# Redesigning a nanobody against a hexapeptide transferase

The target was a bacterial transferase hexapeptide (six repeat-containing) protein.

Target sequence: MKLTEKIMHMTRRLRLLADKGYYPSYLRHQGVRIGKDAVILYPSYIDGRMPYLVEIGDNVVISLHVTILTHDATSAWAGDLIKVGRVTIKDHSFIGAGSTILCNTTIGPNAIVGAGSVVSRDIPPDTVYAGSPARFVCTMEEFTRKNKDAAAHRPLVEGCHYQHPYIPIQRKDALKKSLDDGFGYFCARLPNDKS

Starting nanobody, numbered sequentially like the target: QVQLQESGGGLVQAGGSLRLSCTTSGFTFSTATLSWFRQAPGEEREFVGAIYPSGGLTDYADSVKGRFTISRDNAKNTFYLQMNSLKTEDTAVYYCAKARRVAYGGGLYIDYYWGQGTQVTVSS

Folding the sequences together gives this model.
């Protein structure tokens, strides 16, 4: 590898770490079809051997350390043939951190895959699946209702509480104390002053 | 390009009803979370309610619960705010909005695409 190619690879890796908007554009250039307002966090792995077999819809979230596979070489141990299949993640679906999506899989629309799942079969619209292998947990309606009901009884703190250095220590301490008896909620809307 | 346009605002007497419409384009309507906000003069824009993709579930601000209803028509890419039992306090510019997710400052946030707004005036 030439020195100029090494420098380009290093620069790309630094941009992927620093510029969350860059990673979806990089994947589109590699051949992944990606819809509007999709959030694809880095690091995640989209099968670089056949990226054109991956489609990601509008308003999809792919969280950290998700692995998407378009082929499965284990079939070669049974007959010298490698399984290959498309992966489609439909609009408004959320793939939880650390999940693996196997080839020939369609997810959603409006579906949630719980963190750390292995998805080996299609996930129907409007459902929540989790586990390894992933199994039905509940409908999206049940999931939404459960969280709305919980939010009426659990701590609800104002504003963004993502990490130092963006919030004062007093707000950090207040949030920690509010969670003494379990989980809570906060509003994830962008601050008005950063528009 | 995502576009939202409100219509149906106007002048109405207290106790009356009004129905707002928001026509949309440039996104997949059936899978979007769609919201209404309002802003009175000198006030910050406040949440009125939302309709979620699944099951038509809705959420409302306490000040409007039981009086306002959000519905959607996926065939027309349009959603509505039915406002009943209107009070003078409901006077505001009403905005429709489509939620989107963004990564910012190391976190996952919700931002919005906004409509232009429509004036609702409730007279006593």
């Amino acid at each position: 590898m030439k020195l100029t190619e090494k420098i380009m690879h290093m620069t790309r890796r630094l941009r992927l770490l620093a510029d969350k908007g860059y990673y979806p554009s990089y994947l589109r250039h590699q051949g992944v079809r990606i819809g509007k307002d999709a959030v694809i966090l880095y690091p995640s792995y989209i099968d670089g051997r056949m990226p054109y077999l991956v489609e990601i819809g509008d308003n999809v979230v792919i969280s950290l350390h998700v692995t998407i596979l378009t082929h499965d070489a284990t079939s070669a141990w049974a007959g010298d043939l490698i399984k290959v299949g498309r992966v489609t993640i439909k609009d408004h679906s959320f793939i939880g951190a650390g999940s693996t999506i196997l080839c020939n899989t369609t997810i959603g629309p409006n579906a949630i895959v719980g963190a750390g799942s292995v998805v080996s079969r299609d996930i129907p619209p409007d459902t929540v699946y989790a586990g390894s292998p992933a199994r039905f947990v509940c409908t999206m309606e049940e999931f939404t209702r459960k969280n709305k009901d919980a939010a009426a009884h659990r701590p609800l703190v104002e504003g963004c509480h993502y990490q130092h250095p963006y919030i004062p220590i007093q707000r950090k301490d207040a949030l920690k104390k509010s969670l003494d008896d379990g989980f809570g909620y906060f509003c994830a809307r962008l601050p008005n002053d950063k528009s | 390009q995502v576009q939202l346009q409100e219509s149906g605002g106007g002048l109405v007497q207290a106790g009356g009803s009004l129905r707002l419409s928001c026509t949309t384009s440039g996104f997949t309507f059936s899978t979007a979370t769609l919201s209404w906000f309002r802003q009175a003069p000198g006030e910050e824009r406040e949440f009125v309610g939302a309709i979620y993709p699944s099951g038509g579930l809705t959420d409302y601000a306490d000040s409007v619960k039981g009086r306002f209803t959000i519905s959607r028509d996926n065939a027309k890419n349009t959603f509505y705010l039915q406002m009943n039992s209107l009070k003078t306090e409901d006077t505001a510019v009403y905005y429709c909005a489509k939620a989107r997710r963004v990564a910012y400052g190391g976190g996952l946030y919700i931002d919005y695409y906004w409509g232009q707004g429509t004036q609702v005036t409730v007279s006593s």

All structures and outcomes here were predicted by computation, and none was verified by measurement.

## T33I and Y109E

Binder T33, in CDR1, grazed target H92, while Y109, in CDR3, lay against target A188, L190 and P191. In silico, T33I with Y109E lowered affinity sharply, and the starting design remained the reference. No reliable binding pose emerged. Placing a carboxylate against a nonpolar patch may have been costly, but neither replacement was tested alone.

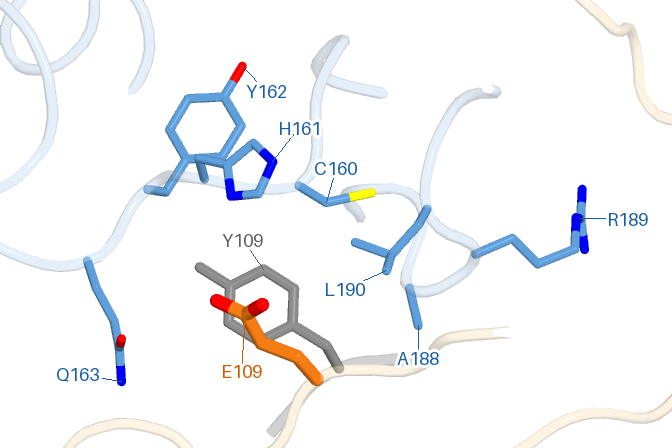
Y109E near target A188, R189 and L190, with the old side chain gray, the new one orange and target residues blue. Throughout, dashed lines are the polar contacts of just the one model drawn; only those that persist from model to model count as bonds in the text.

## Y104V and Y109A

Both CDR3 tyrosines rested on target L190, and Y109 also reached target A188 and P191. With Y104V and Y109A in place, predicted binding stayed about level, and the reference was retained. Both smaller side chains still touched target L190, suggesting that neither ring was essential in this background.

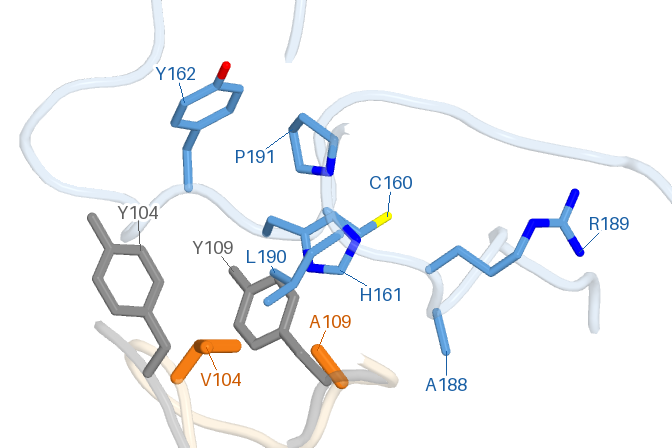
Y109A and Y104V near target A188, L190 and P191.

## G26W and G107M

The backbone of binder G26, in CDR1, hydrogen-bonded to target K36, whereas G107, in CDR3, had no lasting contact. The G26W/G107M candidate's affinity was estimated to be close to that of the reference, which stood. Binder M107 reached target F186, but W26 only brushed target K36, and binder L108 left target V39 and V61. Gains and losses may have cancelled.

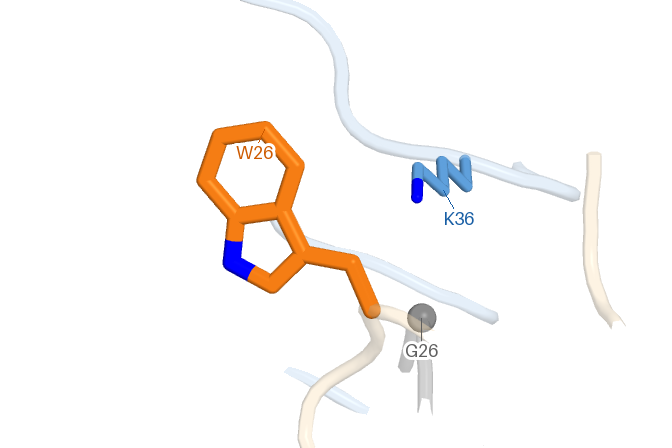
G26W beside target K36.

## R101I and Y104R

In CDR3, R101 lay against target V61 and hydrogen-bonded to target H92, while Y104 touched target L190. Predicted binding after R101I and Y104R was stronger, and this candidate became the reference.

Binder I101 gave up the hydrogen bond but covered target V39 and V61, which binder L108 vacated. R104 found no steady partner. A branched hydrocarbon plausibly suited two valines better than arginine did, although the gain belonged to the pair of replacements.

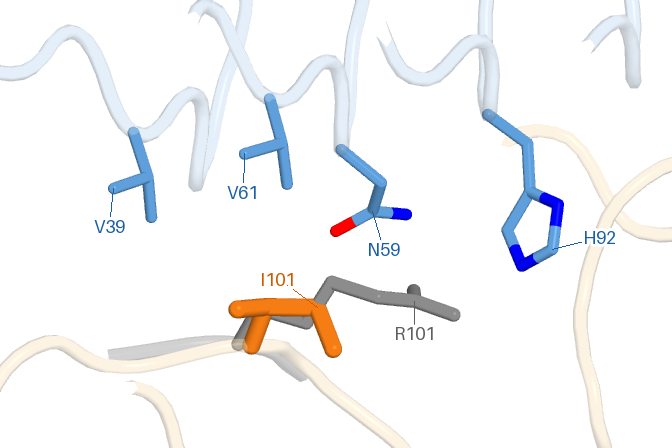
R101I among target V39, N59, V61 and H92.

## Y109I and I110Q

Binder Y109 now touched target Y162 and L190 and hydrogen-bonded to target Q163. Its neighbor I110 paired backbone to backbone with target A188 and L190. The Y109I/I110Q candidate was dropped, being predicted to bind worse. I109 kept only target L190, and Q110 lost the backbone bond to that residue. Other contacts shifted both ways, but a looser hold on this target loop was a likely cause.

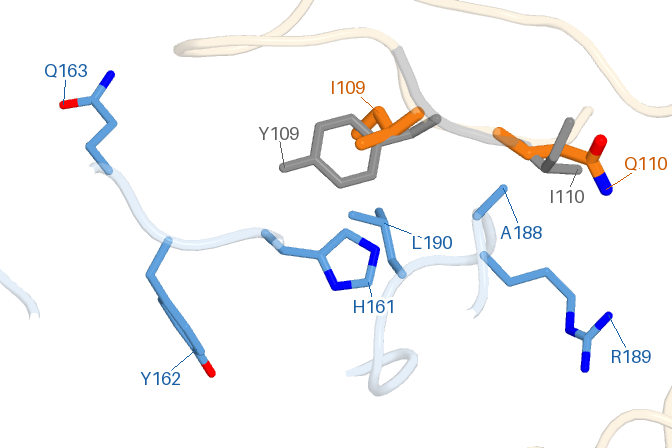
Y109I and I110Q near target Y162, Q163, A188 and L190.

## T33S and R104Y

Binder T33 lay just within reach of target H92, and binder R104 had no stable contact. In silico, T33S with R104Y greatly reduced affinity, so neither was kept. The complex could not be modelled with confidence. The earlier contacts did not explain the loss, especially as the starting design had carried Y104.

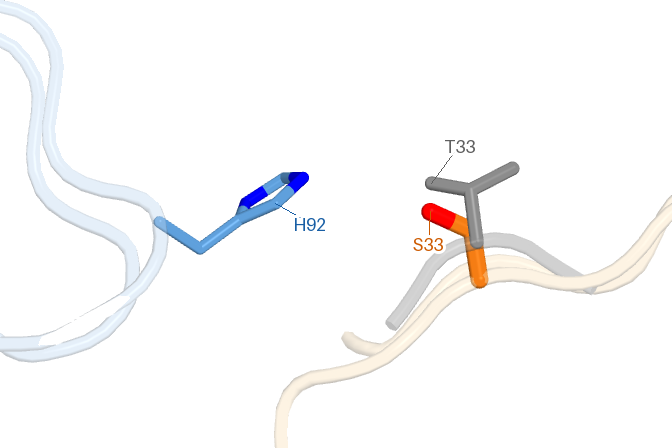
T33S near target H92, with the candidate laid onto the reference's pose.

## T58D and V102M

T58, in CDR2, skimmed target K148, and V102, in CDR3, leaned on target L190. With T58D and V102M in place, predicted binding fell, and both were discarded. D58 formed no salt bridge with the nearby lysine, and M102 found no new partner. Binder R104 reached target L190 while binder Y52 left target T144, so the cause was unclear.

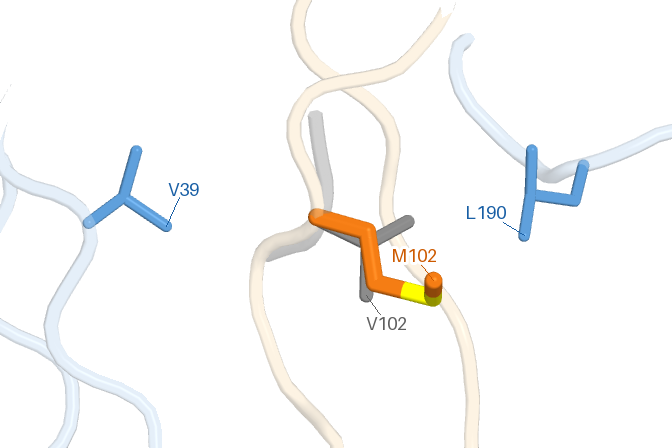
V102M near target V39 and L190.

## G55Y and T58Y

In CDR2, G55 and T58 made glancing contact with target E141 and K148, respectively. The G55Y/T58Y candidate's affinity was estimated to be far below that of the reference, and it was rejected. It had no dependable pose. Two aromatic rings may have crowded the target helix, or the loop may have needed glycine's flexibility.

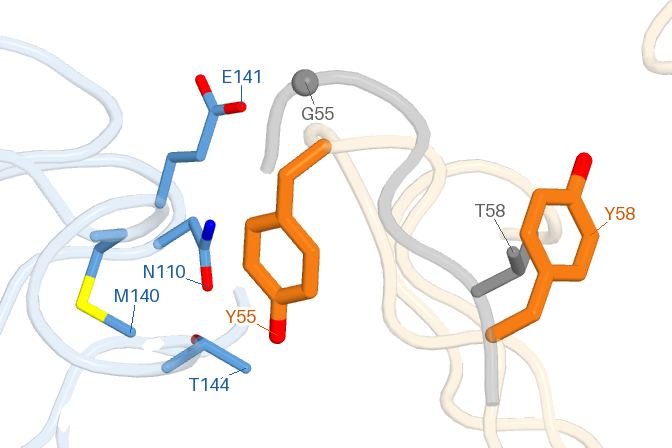
G55Y and T58Y near target M140, E141 and T144.

## T33D and L34F

In CDR1, T33 scarcely met target H92, and L34 made no regular contact. Predicted binding after T33D and L34F was about the same, and neither was adopted. D33 pressed against target H92 and hydrogen-bonded to it, F34 stayed unengaged, and binder L57 lost target R145. The cost of stripping water from aspartate may have offset the new bond.

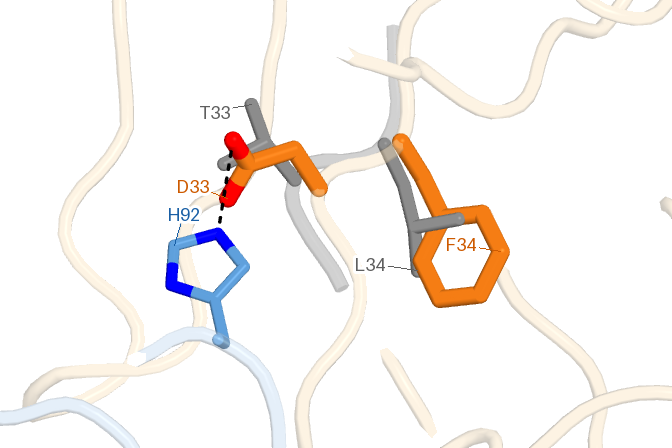
T33D and L34F with target H92.

## L57E and Y109Q

Binder L57, in CDR2, sat on the target helix at T144 and R145, while binder Y109 engaged target Y162, Q163 and L190. The L57E/Y109Q candidate was set aside, with weaker binding predicted. E57 gained a salt bridge to target K148 but approached the like charge of target E141. Q109 kept target L190 and hydrogen-bonded to target H161 instead of Q163. Repulsion, loss of the ring, or both could have been responsible.

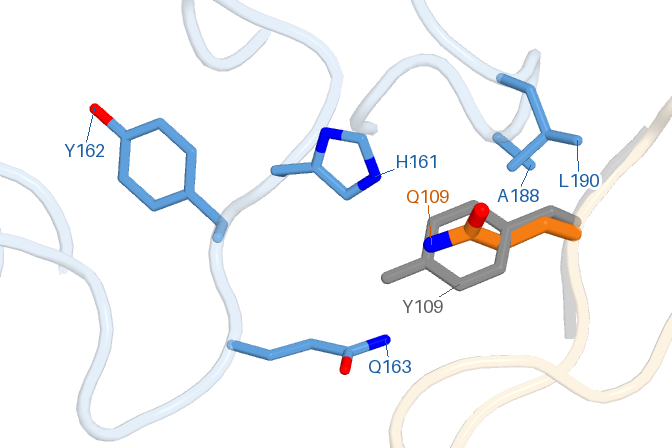
Y109Q near target H161, Y162, Q163 and L190.

## D59W and Y109V

D59, in CDR2, formed a salt bridge with target K148, and binder Y109 spanned target Y162, Q163 and L190. In silico, D59W with Y109V lowered affinity, leaving the reference unchanged. W59 still touched the lysine but could not pair with its charge. V109 met target H161 and L190 but had no hydroxyl to offer. The lost polar interactions probably contributed.

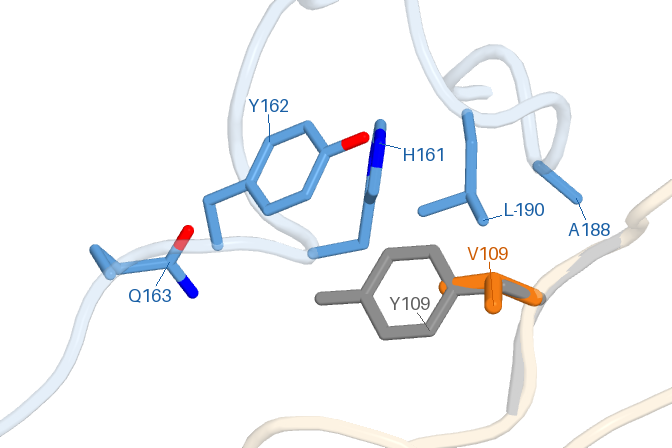
Y109V near target H161, Q163 and L190.

## T28N and L57R

T28, in CDR1, hydrogen-bonded to target D91, and binder L57 rested on target T144 and R145. With T28N and L57R in place, predicted binding fell steeply, and the pair was rejected. No trustworthy pose was found. Arginine may have been repelled by target R145 and K148, though disturbing the bond to target D91 could also have mattered.

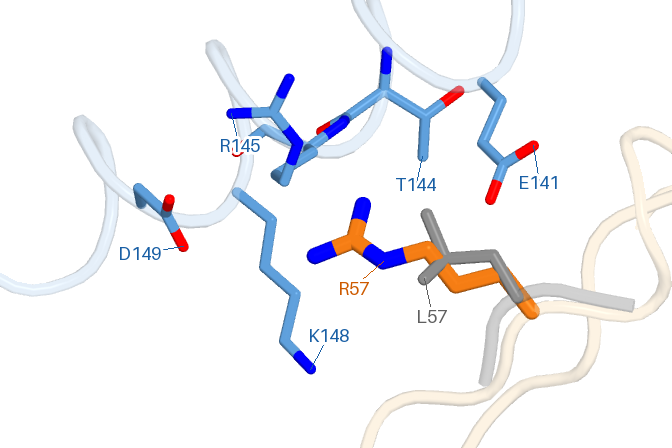
L57R near target E141, T144, R145 and K148.

## S54I and R104Q

S54, in CDR2, nestled against target M140 and E141, while binder R104 lacked a steady partner. The S54I/R104Q candidate's affinity was estimated to be lower than that of the reference, which was kept. I54 met target N110 and D126 instead, and Q104 touched target L190. Binder T31, Y52 and L57 all lost packing, suggesting that the bulkier isoleucine had unsettled its surroundings.

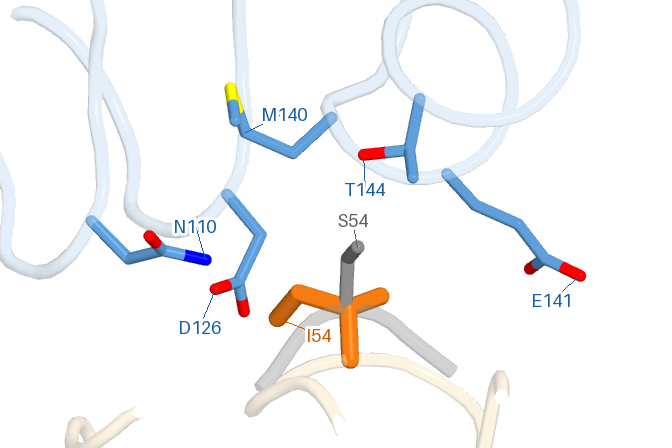
S54I among target N110, D126, M140 and E141.

## Y109S and Y112E

In CDR3, Y109 contacted target Y162, Q163 and L190, and Y112 lay against target R189. Predicted binding after Y109S and Y112E was much weaker, and neither was carried forward. The pose was too uncertain to interpret. Glutamate could in principle pair with arginine, but removing both rings may have sacrificed too much packing.

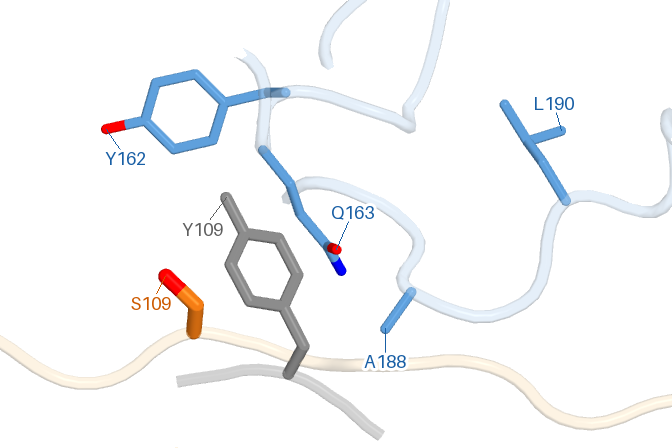
Y109S near target Y162, Q163, A188 and L190.

## T31L and I110K

T31, in CDR1, touched target D91 and P109. Binder I110 rested on target A188 and shared backbone hydrogen bonds with target A188 and L190. The T31L/I110K candidate, predicted to bind better, was kept as the new reference.

L31 preserved the packing and added a backbone hydrogen bond to target H92, while K110 retained isoleucine's contacts. Binder L108 gained a backbone bond to target Q163, and binder Y109 reached target R189 and now bonded to the backbone of target Q163. Some packing was lost, including binder I101 on target V39. The benefit may have come from this wider resettling, and could not be assigned to either replacement.

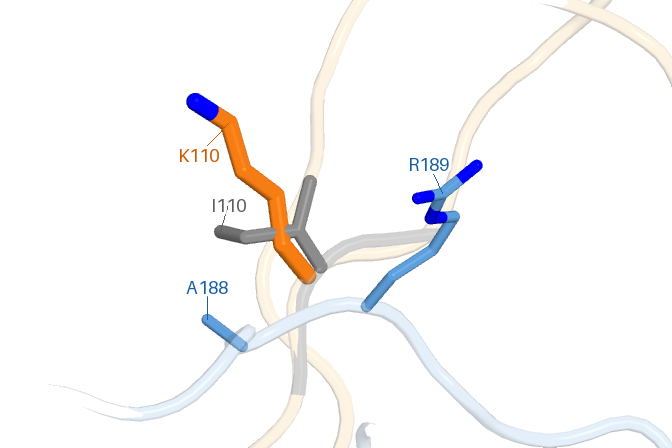
I110K beside target A188 and R189.

## L57W and K110I

Binder L57 now lay on target E141 and T144, and binder K110 paired with the backbone of target A188 and L190. In silico, L57W with K110I reduced affinity, and both were discarded. I110 kept the backbone bonds, while W57 shifted to target T144 and R145. Binder Y52 lost target T144, perhaps displaced by the large indole, though the reversion to isoleucine may also have contributed.

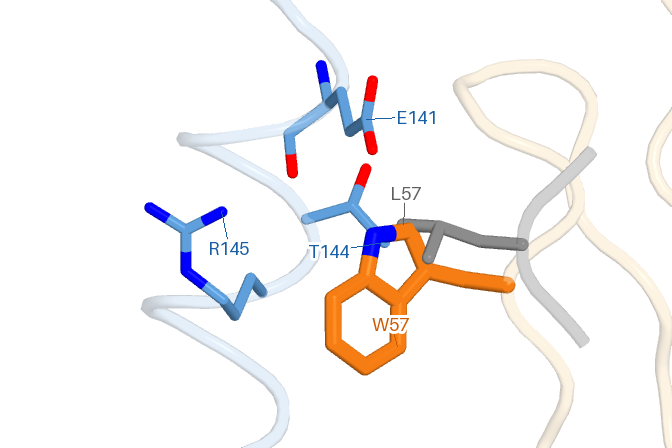
L57W near target E141, T144 and R145.

## L57W and G105D

Binder L57 contacted target E141 and T144, and G105, in CDR3, grazed target Q163. With L57W and G105D in place, predicted binding fell, and the reference stood. W57 settled on target M140 and E141, and D105 only brushed target Q163 and P165. Binder Y52 again lost target T144, and binder G26 and S54 lost hydrogen bonds. The recurrence supported crowding by tryptophan without proving it.

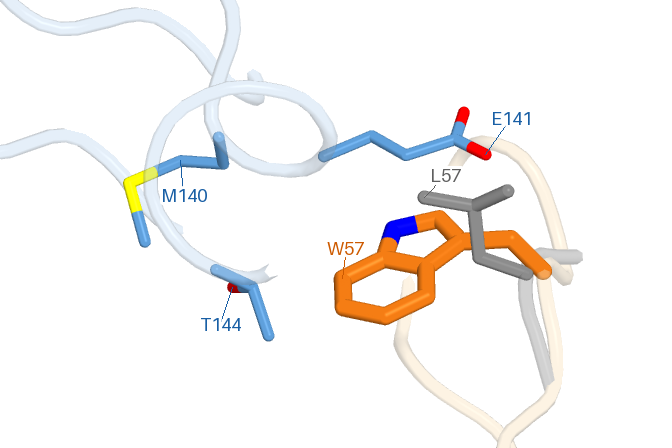
L57W near target M140, E141 and T144, with the reference binder laid onto the new pose.

## A103M and Y109I

In CDR3, A103 lightly touched target K20, V39 and L41. Binder Y109 hydrogen-bonded to target Q163 and lay against it and target R189, L190 and P191. The A103M/Y109I candidate's affinity was estimated to be lower than that of the reference, and it was dropped. M103 gained no firm contact, and I109 touched only target Y162 and L190. Binder F37 and F47 reached target R189, but binder V102 and R104 left target L190, suggesting a less well seated CDR3.

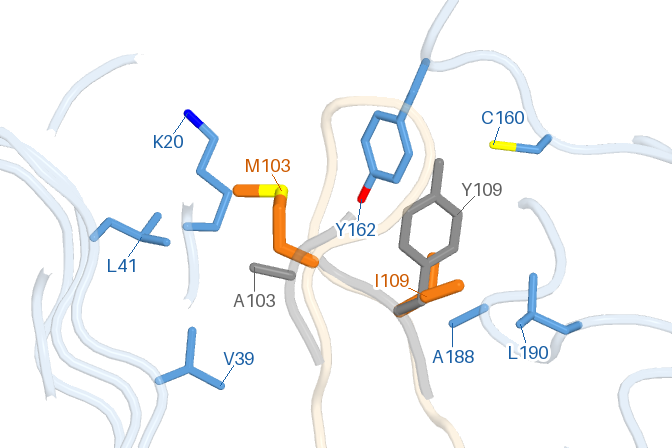
Y109I and A103M near target K20, L41, Y162 and L190.

## The design with T31L, R101I, Y104R and I110K

The best design carried these four replacements and was predicted to bind far better than the starting nanobody, although its interface was modelled with only moderate confidence.

Final sequence: QVQLQESGGGLVQAGGSLRLSCTTSGFTFSLATLSWFRQAPGEEREFVGAIYPSGGLTDYADSVKGRFTISRDNAKNTFYLQMNSLKTEDTAVYYCAKARIVARGGGLYKDYYWGQGTQVTVSS

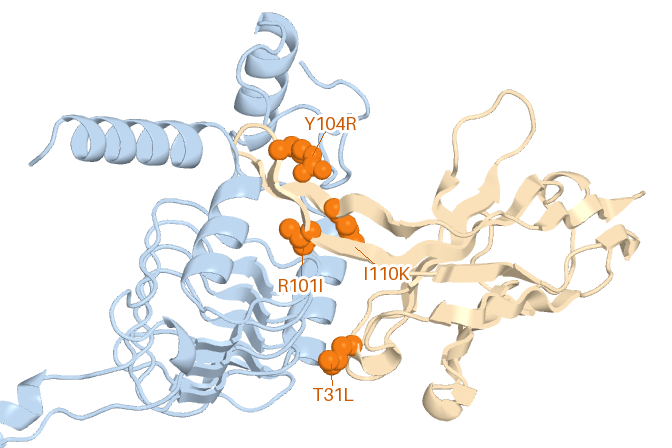
The final complex, with the target pale blue, the binder pale orange and the side chains that differ from the start as orange spheres.

The predictions favored a CDR3 with nonpolar side chains on nonpolar target patches: binder I101 on target V61, V102 on target L190, and L108 on target L41 and F94. They generally favored tyrosine at binder position 109, which both packed and hydrogen-bonded, although alanine was tolerated in one early candidate. Binder position 110 bonded through its backbone, with lysine in the best design. Binder R100 and Y113 supplied polar partners for target D37, and binder Y112 covered target R189.

In the binder's other loops, the favored design had leucine at 31 against target D91 and P109, a small polar residue at 54, Y52 and L57 along the target helix, and aspartate at 59 beside target K148. The predictions disfavored candidates with added bulk at binder positions 54, 55, 57, 58 or 59, or either charge at 57. Because all replacements came in pairs, each preference for a single position remained an inference.